Q: The target is a bacterial PqqD family protein, with this sequence: MEQYPLKSKDTAHRTLGEEAVVVNFQSSFFYHLNPVGTFIWEHCDGEHTVAQIAAALTAEYQVTTQEAAQDCRQFIGELVTEGLLNWRSPRES

The starting binder is a nanobody (VHH), numbered sequentially along its chain: QVQLVESGGGLVQAGGSLRLSCAASGSISSNNERGWYRQAPGKQRELVATINTGGTIKYADSVKGRFTISRDNAKNTVYLQMNSLKPEDTAVYYCRHINIRRFISVSYWGQGTQVTVSS

Predicted structure:
């Protein structure tokens, strides 16, 4: 099943250097992402699957394919639960 | 979500003592940082003391030796013992809780408690 994470329209974010700050307008909570989290966040544009984001992570950082896949699944799932990401809707007519 | 309840503020004479408490409830991560910040009128909020789950403690230079931060993990409560209080310690004191995860952290703040030190 293809999963395309997309940044929620209910968020604001700013990246300075390698780290992002994200605000959820519904909760008003502030989130701080470290460099790896920011890299994953920046790929959550609705144009990458979770698997593609994991592959990009392996190419950029010294992590195994298995670690990248697990980290991406877990982290992206957490961000969806926090309302920072949505799954892109399948294209149907 | 984490909720914070602060207590223990008030009016005290210079040289006196107060003990602030901040109880946390909700979804508390195993890796976290707790702390106290303060804001005097017309000034920016400043760090007073922090304690993390690894046991690392930090103090602002202005309170070192007079203030002691501690935590009771069973009650999810952090304390600030403030001794030898000075008028310059007058401020609203805020409890902060940071849930720290592998790639992301989330900050929560209390509503603040007033501490007033009279000369």
């Amino acid at each position: 099943m293809e999963q395309y994470p997309l940044k929620s329209k209910d968020t604001a974010h700013r990246t300075l250097g390698e780290e992002a700050v994200v605000v959820n307008f519904q909760s008003s909570f502030f989130y701080h992402l470290n460099p790896v989290g920011t890299f994953i966040w920046e790929h959550c544009d609705g144009e990458h699957t979770v698997a593609q984001i994991a592959a990009a992570l392996t190419a950029e950082y010294q992590v195994t394919t298995q670690e990248a896949a697990q980290d991406c699944r877990q982290f992206i799932g957490e961000l969806v639960t926090e309302g920072l990401l949505n799954w892109r809707s399948p294209r149907e007519s | 979500q984490v909720q914070l309840v602060e207590s223990g503020g008030g009016l005290v004479q210079a040289g006196g003592s107060l003990r602030l408490s901040c109880a946390a409830s909700g979804s508390i991560s195993s890796n976290n940082e707790r702390g106290w910040y303060r804001q005097a009128p017309g000034k920016q909020r400043e760090l007073v003391a922090t304690i993390n789950t690894g046991g690392t403690i930090k103090y602002a230079d202005s309170v070192k030796g007079r203030f002691t931060i501690s935590r009771d993990n069973a009650k999810n409560t952090v304390y600030l013992q403030m001794n030898s209080l000075k008028p310059e310690d007058t401020a609203v004191y805020y409890c902060r809780h940071i849930n720290i995860r592998r790639f992301i952290s989330v900050s929560y703040w209390g509503q603040g408690t007033q501490v007033t030190v009279s000369s």

Where do the two meet?

A: All structures and outcomes here come from comparing computed models, not from measurement. The site comprises a target strand (Phe30 to Leu33), its flanking loops (Ser28, Phe29, Asn34) and helix residues Val36, Gly37, Asp71, Phe75, Glu78, Leu79 and Glu82. The binder's CDR3 loop lies alongside the strand, its Phe103, Ser105 and Ser107 pairing backbone to backbone with the target's Asn34, His32 and Phe30. Binder Arg102 forms a salt bridge with target Asp71.

Each design is compared with the reference, the best so far, which is initially the starting binder.

Q: What does F103E do?

A: Predicted binding is greatly reduced, and the model cannot place the binder reliably. Phe103 lies against the target's Val36, Gly37, Asp71 and Phe75. Glutamate probably suits this spot poorly because it brings negative charge to a mostly nonpolar patch beside an aspartate.

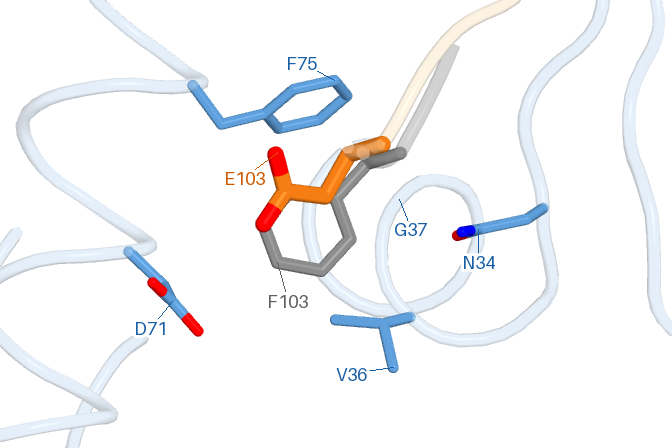
F103E near target Asn34, Val36, Gly37, Asp71 and Phe75, with the old side chain gray, the new one orange and target residues blue. Only one of the repeated predictions is pictured each time, with dashes for its possible hydrogen bonds; some don't hold up in repeat predictions, and the text doesn't count them.

Q: And R102D/F103Y/S105Y/Y108T, all in CDR3?

A: This design is predicted to bind far more weakly, again with no dependable placement. Asp102 replaces the salt-bridge partner of target Asp71 with a like charge, which could repel it. But the side chains near the target's Phe75, His32 and Phe29 change too, so no single edit can be blamed.

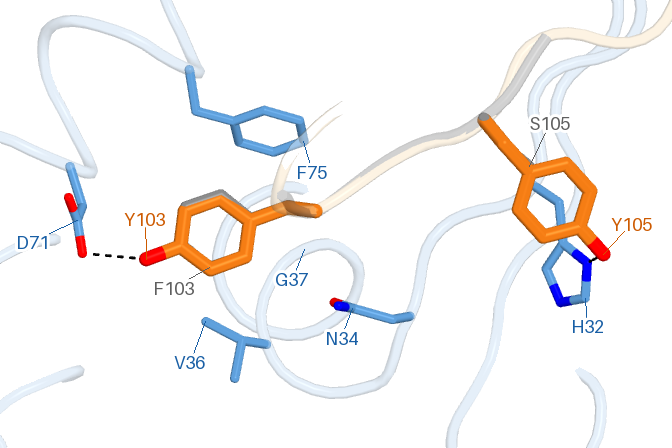
F103Y/S105Y with target His32, Asn34, Val36, Asp71 and Phe75.

Q: What about I104M?

A: Predicted binding is essentially unchanged, so the starting binder remains the reference. Ile104 touches the target's Tyr31, Leu33 and Phe75. The longer, unbranched methionine gives up Tyr31 and reaches Leu79, apparently an even trade of hydrophobic contacts.

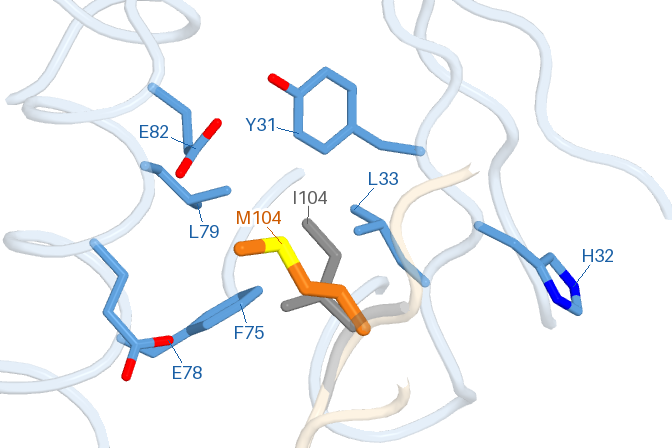
I104M with target Tyr31, Leu33, Phe75 and Leu79.

Q: How does Y108N fare?

A: Predicted affinity rises, and this becomes the reference. Asparagine rests against target Phe29, as tyrosine does. Elsewhere, binder Val106 gains contact with Phe29, and binder Arg101 forms a salt bridge with target Glu82. The smaller side chain may let the loop settle closer.

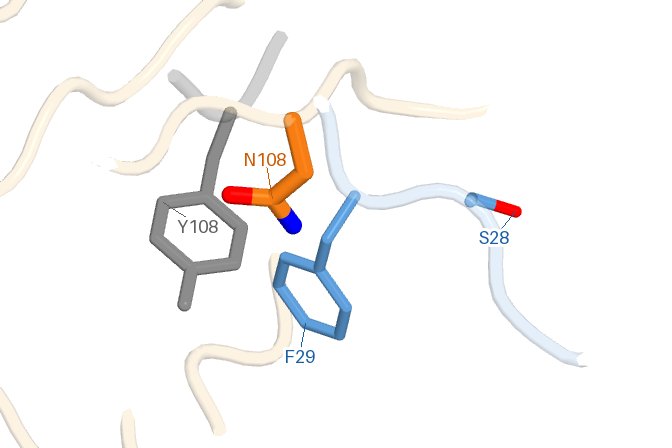
Y108N beside target Ser28 and Phe29.

Q: What follows from N108D?

A: It is predicted to weaken binding sharply, so Asn108 stays. Aspartate has nearly the same shape and still touches target Phe29, so the contacts do not explain the loss. A negative charge may be costly against that aromatic ring.

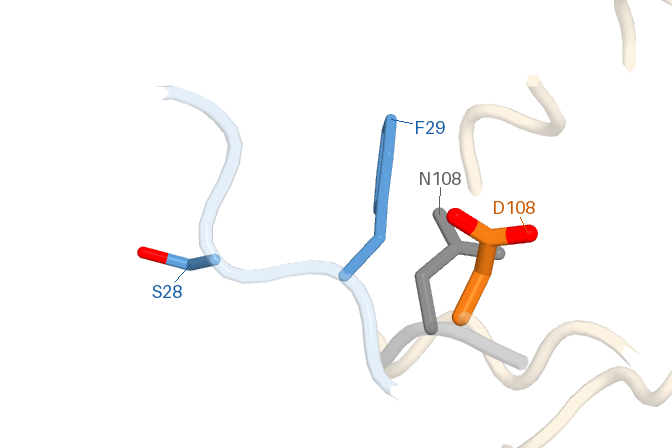
N108D beside target Ser28 and Phe29.

Q: What happens with S107I?

A: Predicted affinity falls, and the edit is dropped. Isoleucine keeps serine's backbone hydrogen bond to target Phe30 and adds packing against that residue, but binder Val106 loses touch with target Phe29. The branched side chain may shift its neighbor, offsetting the added contact.

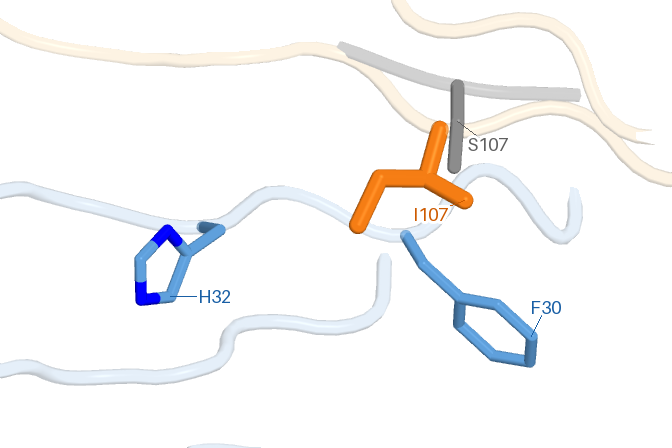
S107I with target Phe30 and His32.

Q: And the combination I104M/S105L/V106I/S107E?

A: Predicted binding is improved, and all four edits join Y108N in the reference. Met104 again trades target Tyr31 for Leu79. Leu105 adds packing on target His32, while Ile106 keeps valine's contacts with Phe29 and Tyr31. Glu107 lies against target Phe30 and hydrogen-bonds to His32. The backbone pairing survives, and binder Phe103 now also packs against Asn34, although the Arg101 salt bridge disappears. Fuller coverage of the strand may explain the gain, but no edit can take the credit alone.

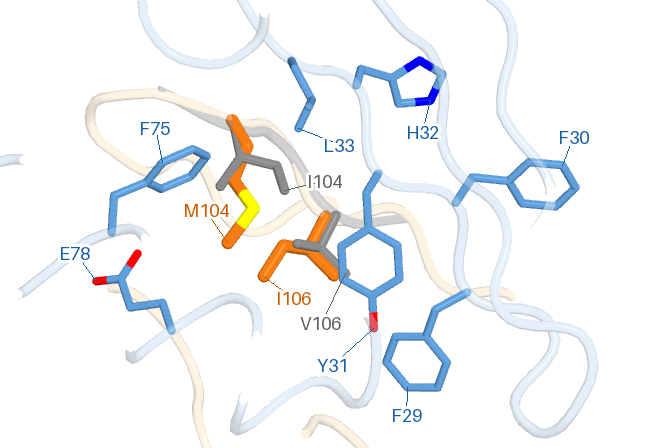
I104M/V106I with target Phe29, Tyr31, Leu33 and Phe75.

Q: What does the reversal L105S do?

A: Predicted affinity holds about steady, and the reference keeps leucine. Serine preserves the backbone bond to target His32 but loses the packing there, and binder Phe103 loses its packing on Asn34. Those extra contacts seem to add little, suggesting that position 105 works mainly through its backbone.

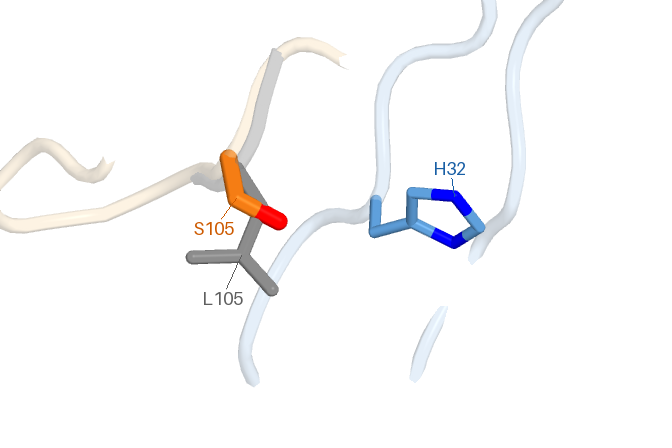
L105S beside target His32.

Q: What about M104F?

A: The design is predicted to bind more weakly, so Met104 stays. Phenylalanine retains methionine's contacts with target Leu33, Phe75 and Leu79 and adds Tyr31 and Glu78. Touching more residues need not mean fitting better: the rigid ring may crowd a space that accepts isoleucine or methionine.

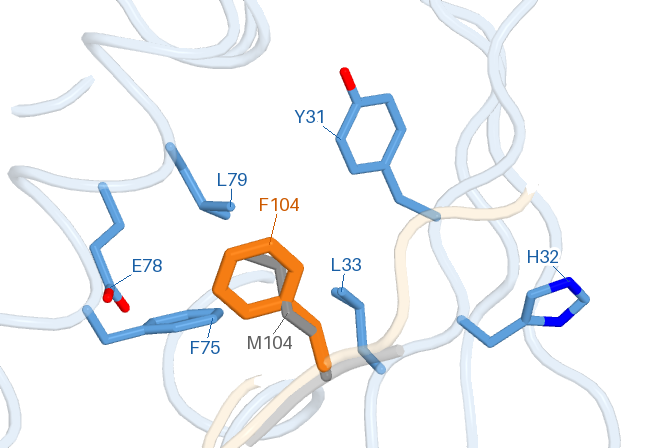
M104F with target Tyr31, Leu33, Phe75, Glu78 and Leu79.

Q: How does N99E, earlier in CDR3, turn out?

A: Predicted affinity increases, and the edit is carried forward. Neither asparagine nor glutamate makes a lasting contact with the target, so direct interactions offer no explanation. An effect on the loop's shape or charge balance is possible.

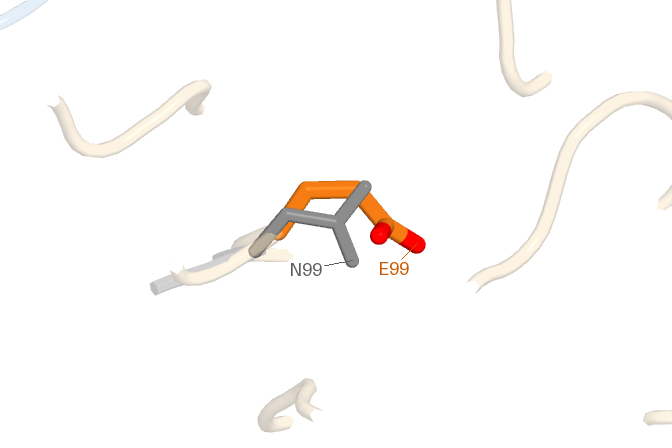
N99E, with no target residue close enough to be drawn.

Q: What does F103L do?

A: Predicted binding is about the same, and Phe103 remains. Leucine keeps the backbone bond to target Asn34 and the packing against Asn34, Val36, Gly37 and Phe75, losing only Asp71. The patch apparently does not require an aromatic ring.

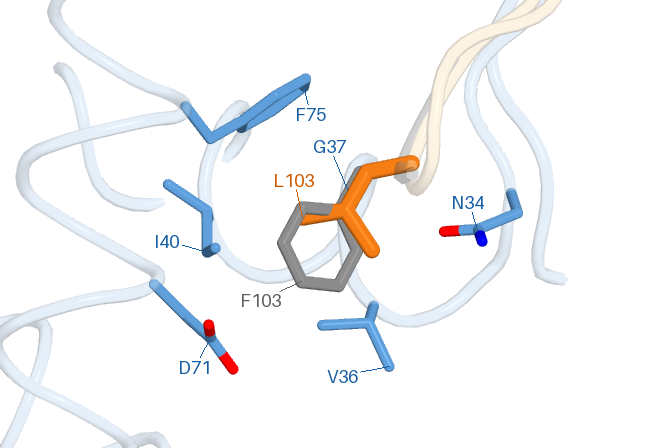
F103L with target Asn34, Val36, Gly37, Asp71 and Phe75.

Q: And I106L?

A: Predicted affinity falls steeply, so the reference keeps isoleucine. Ile106 now touches the target's Phe29, Tyr31 and Glu82, whereas leucine touches only Tyr31. The salt bridge from binder Arg101 to Glu82 returns without making up the loss. Isoleucine and valine both branch next to the backbone, which favors strand geometry and may help them reach Phe29.

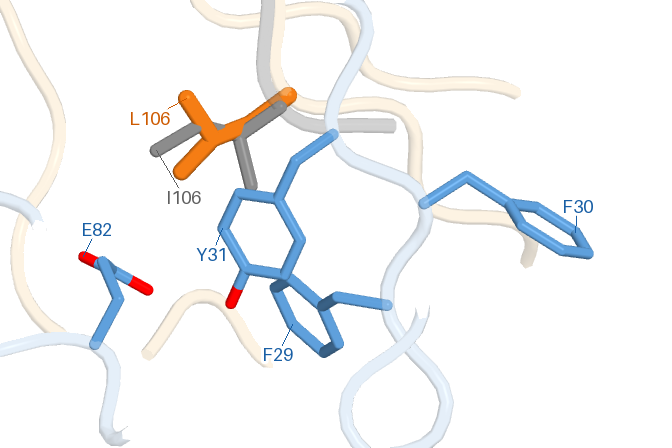
I106L with target Phe29, Phe30, Tyr31 and Glu82.

Q: What happens when N108Y restores the starting residue?

A: It is predicted to weaken binding greatly, and Asn108 stays. Tyrosine still meets target Phe29, but binder Ile106 loses both Phe29 and Glu82. The binder's framework residue Gln1 also loses a hydrogen bond it makes to Glu82 in the reference. The bulky ring may hold this end of the interface apart.

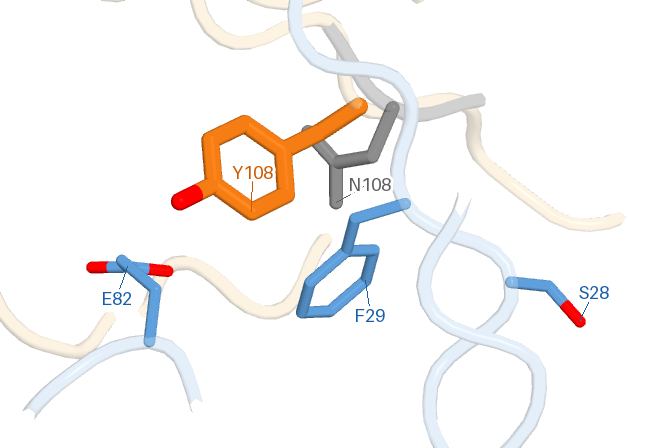
N108Y with target Ser28, Phe29 and Glu82.

Q: What about F103V?

A: Predicted binding is strongly reduced, so the edit is dropped. Valine loses target Asp71 but touches the same residues as the tolerated leucine. Elsewhere, binder Met104 gains target Glu78 and Ile106 loses Glu82. Valine may be too short to fill the patch, letting the loop shift.

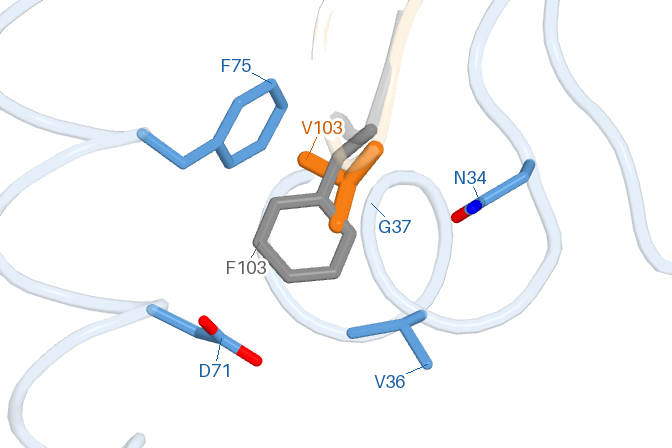
F103V with target Asn34, Val36, Gly37, Asp71 and Phe75.

Q: How does F103H fare?

A: Predicted affinity barely moves, leaving the reference as it is. Histidine keeps the backbone bond and the packing on target Asn34, Val36, Gly37 and Phe75, and adds hydrogen bonds to Asn34 and Asp71. These may compensate for a ring that is smaller and more polar than phenylalanine's.

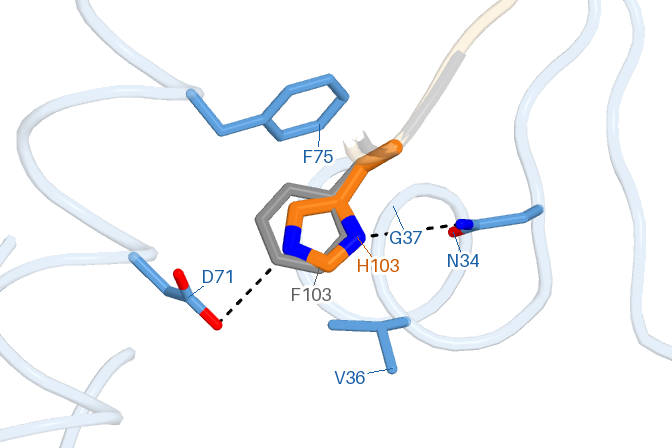
F103H with target Asn34, Val36, Gly37, Asp71 and Phe75.

Q: And F103G?

A: The design is predicted to bind much more weakly, with no reliable placement on the target, and Phe103 stays. Glycine leaves no side chain to cover target Val36, Gly37 and Phe75. Its flexibility may also loosen the backbone pairing with Asn34.

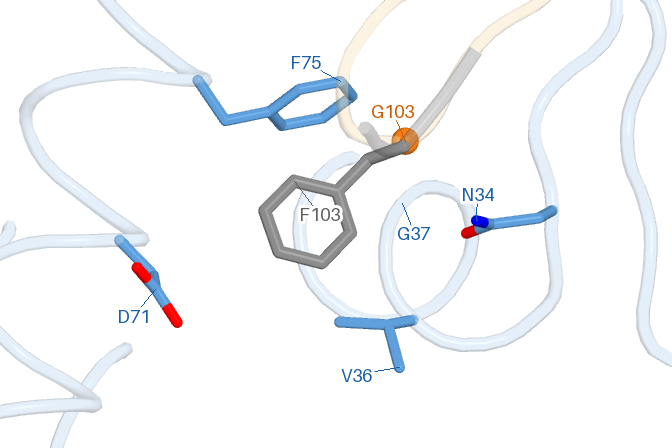
F103G with target Asn34, Val36, Gly37, Asp71 and Phe75.

Q: What does N108F do?

A: Predicted affinity decreases sharply, so asparagine remains. Both residues touch target Phe29, and the contacts reveal no cause. Since phenylalanine and tyrosine both do poorly, ring bulk is a likelier problem than tyrosine's hydroxyl.

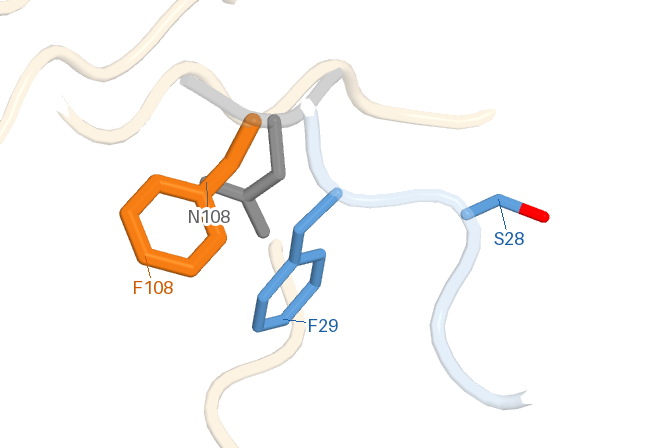
N108F beside target Ser28 and Phe29.

Q: What about T53S/T56I/R102K/N108Y?

A: Predicted binding is reduced, and none of these edits is kept. Positions 53 and 56, in CDR2, have no lasting target contact before or after. Lys102 preserves arginine's backbone bond to target Asn34 and salt bridge with Asp71. Binder Met104 gains target Glu78, but Gln1 and Ile106 lose the same contacts as with N108Y alone. That makes Tyr108 the likely liability, while the other three edits cannot be judged separately.

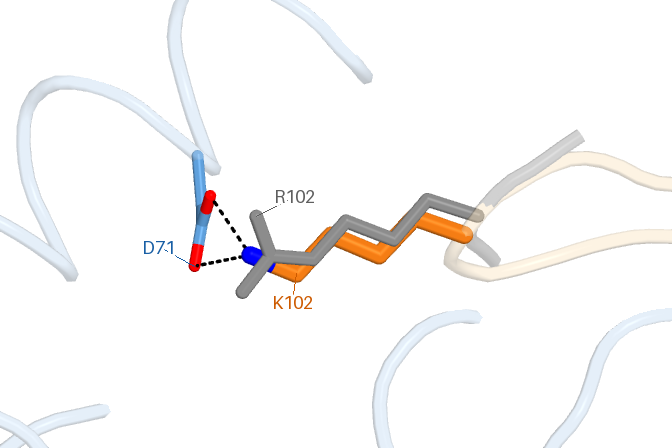
R102K beside target Asp71.

Q: Which design is best overall?

A: The one carrying N99E/I104M/S105L/V106I/S107E/Y108N. It is predicted to bind far more tightly than the starting binder, and its interface is modelled with confidence. Its sequence is: QVQLVESGGGLVQAGGSLRLSCAASGSISSNNERGWYRQAPGKQRELVATINTGGTIKYADSVKGRFTISRDNAKNTVYLQMNSLKPEDTAVYYCRHIEIRRFMLIENWGQGTQVTVSS

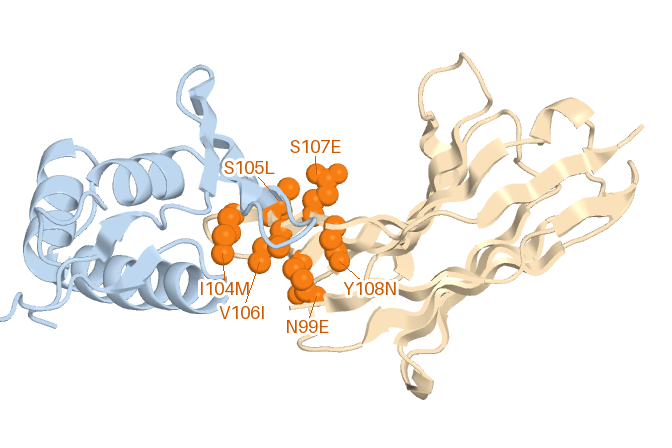
The whole final complex, with the target pale blue, the binder pale orange and side chains that differ from the start as orange spheres.

Q: What does this target want from a binder?

A: The predictions favor a CDR3 that pairs its backbone with the target's Asn34, His32 and Phe30 through binder positions 103, 105 and 107, with well-fitted side chains in between.

Position 103 needs enough bulk to cover target Val36, Gly37 and Phe75: phenylalanine, leucine or histidine serves, while valine, glycine and glutamate fare badly. Position 104 suits methionine or isoleucine against target Leu33 and Phe75, more than phenylalanine. At 106, isoleucine spans target Phe29 and Tyr31, and leucine is a poor substitute. At 108, small, neutral asparagine is favored over aromatic rings or aspartate.

Position 105 accepts serine or leucine. A positive residue at 102 facing target Asp71 and a glutamate at 107 bonding to His32 belong to the best design, though neither is tested alone. Glutamate at 99 helps in the models without steadily touching the target. Avoid adding bulk merely to gain contacts, especially where it may push binder position 106 away from target Phe29.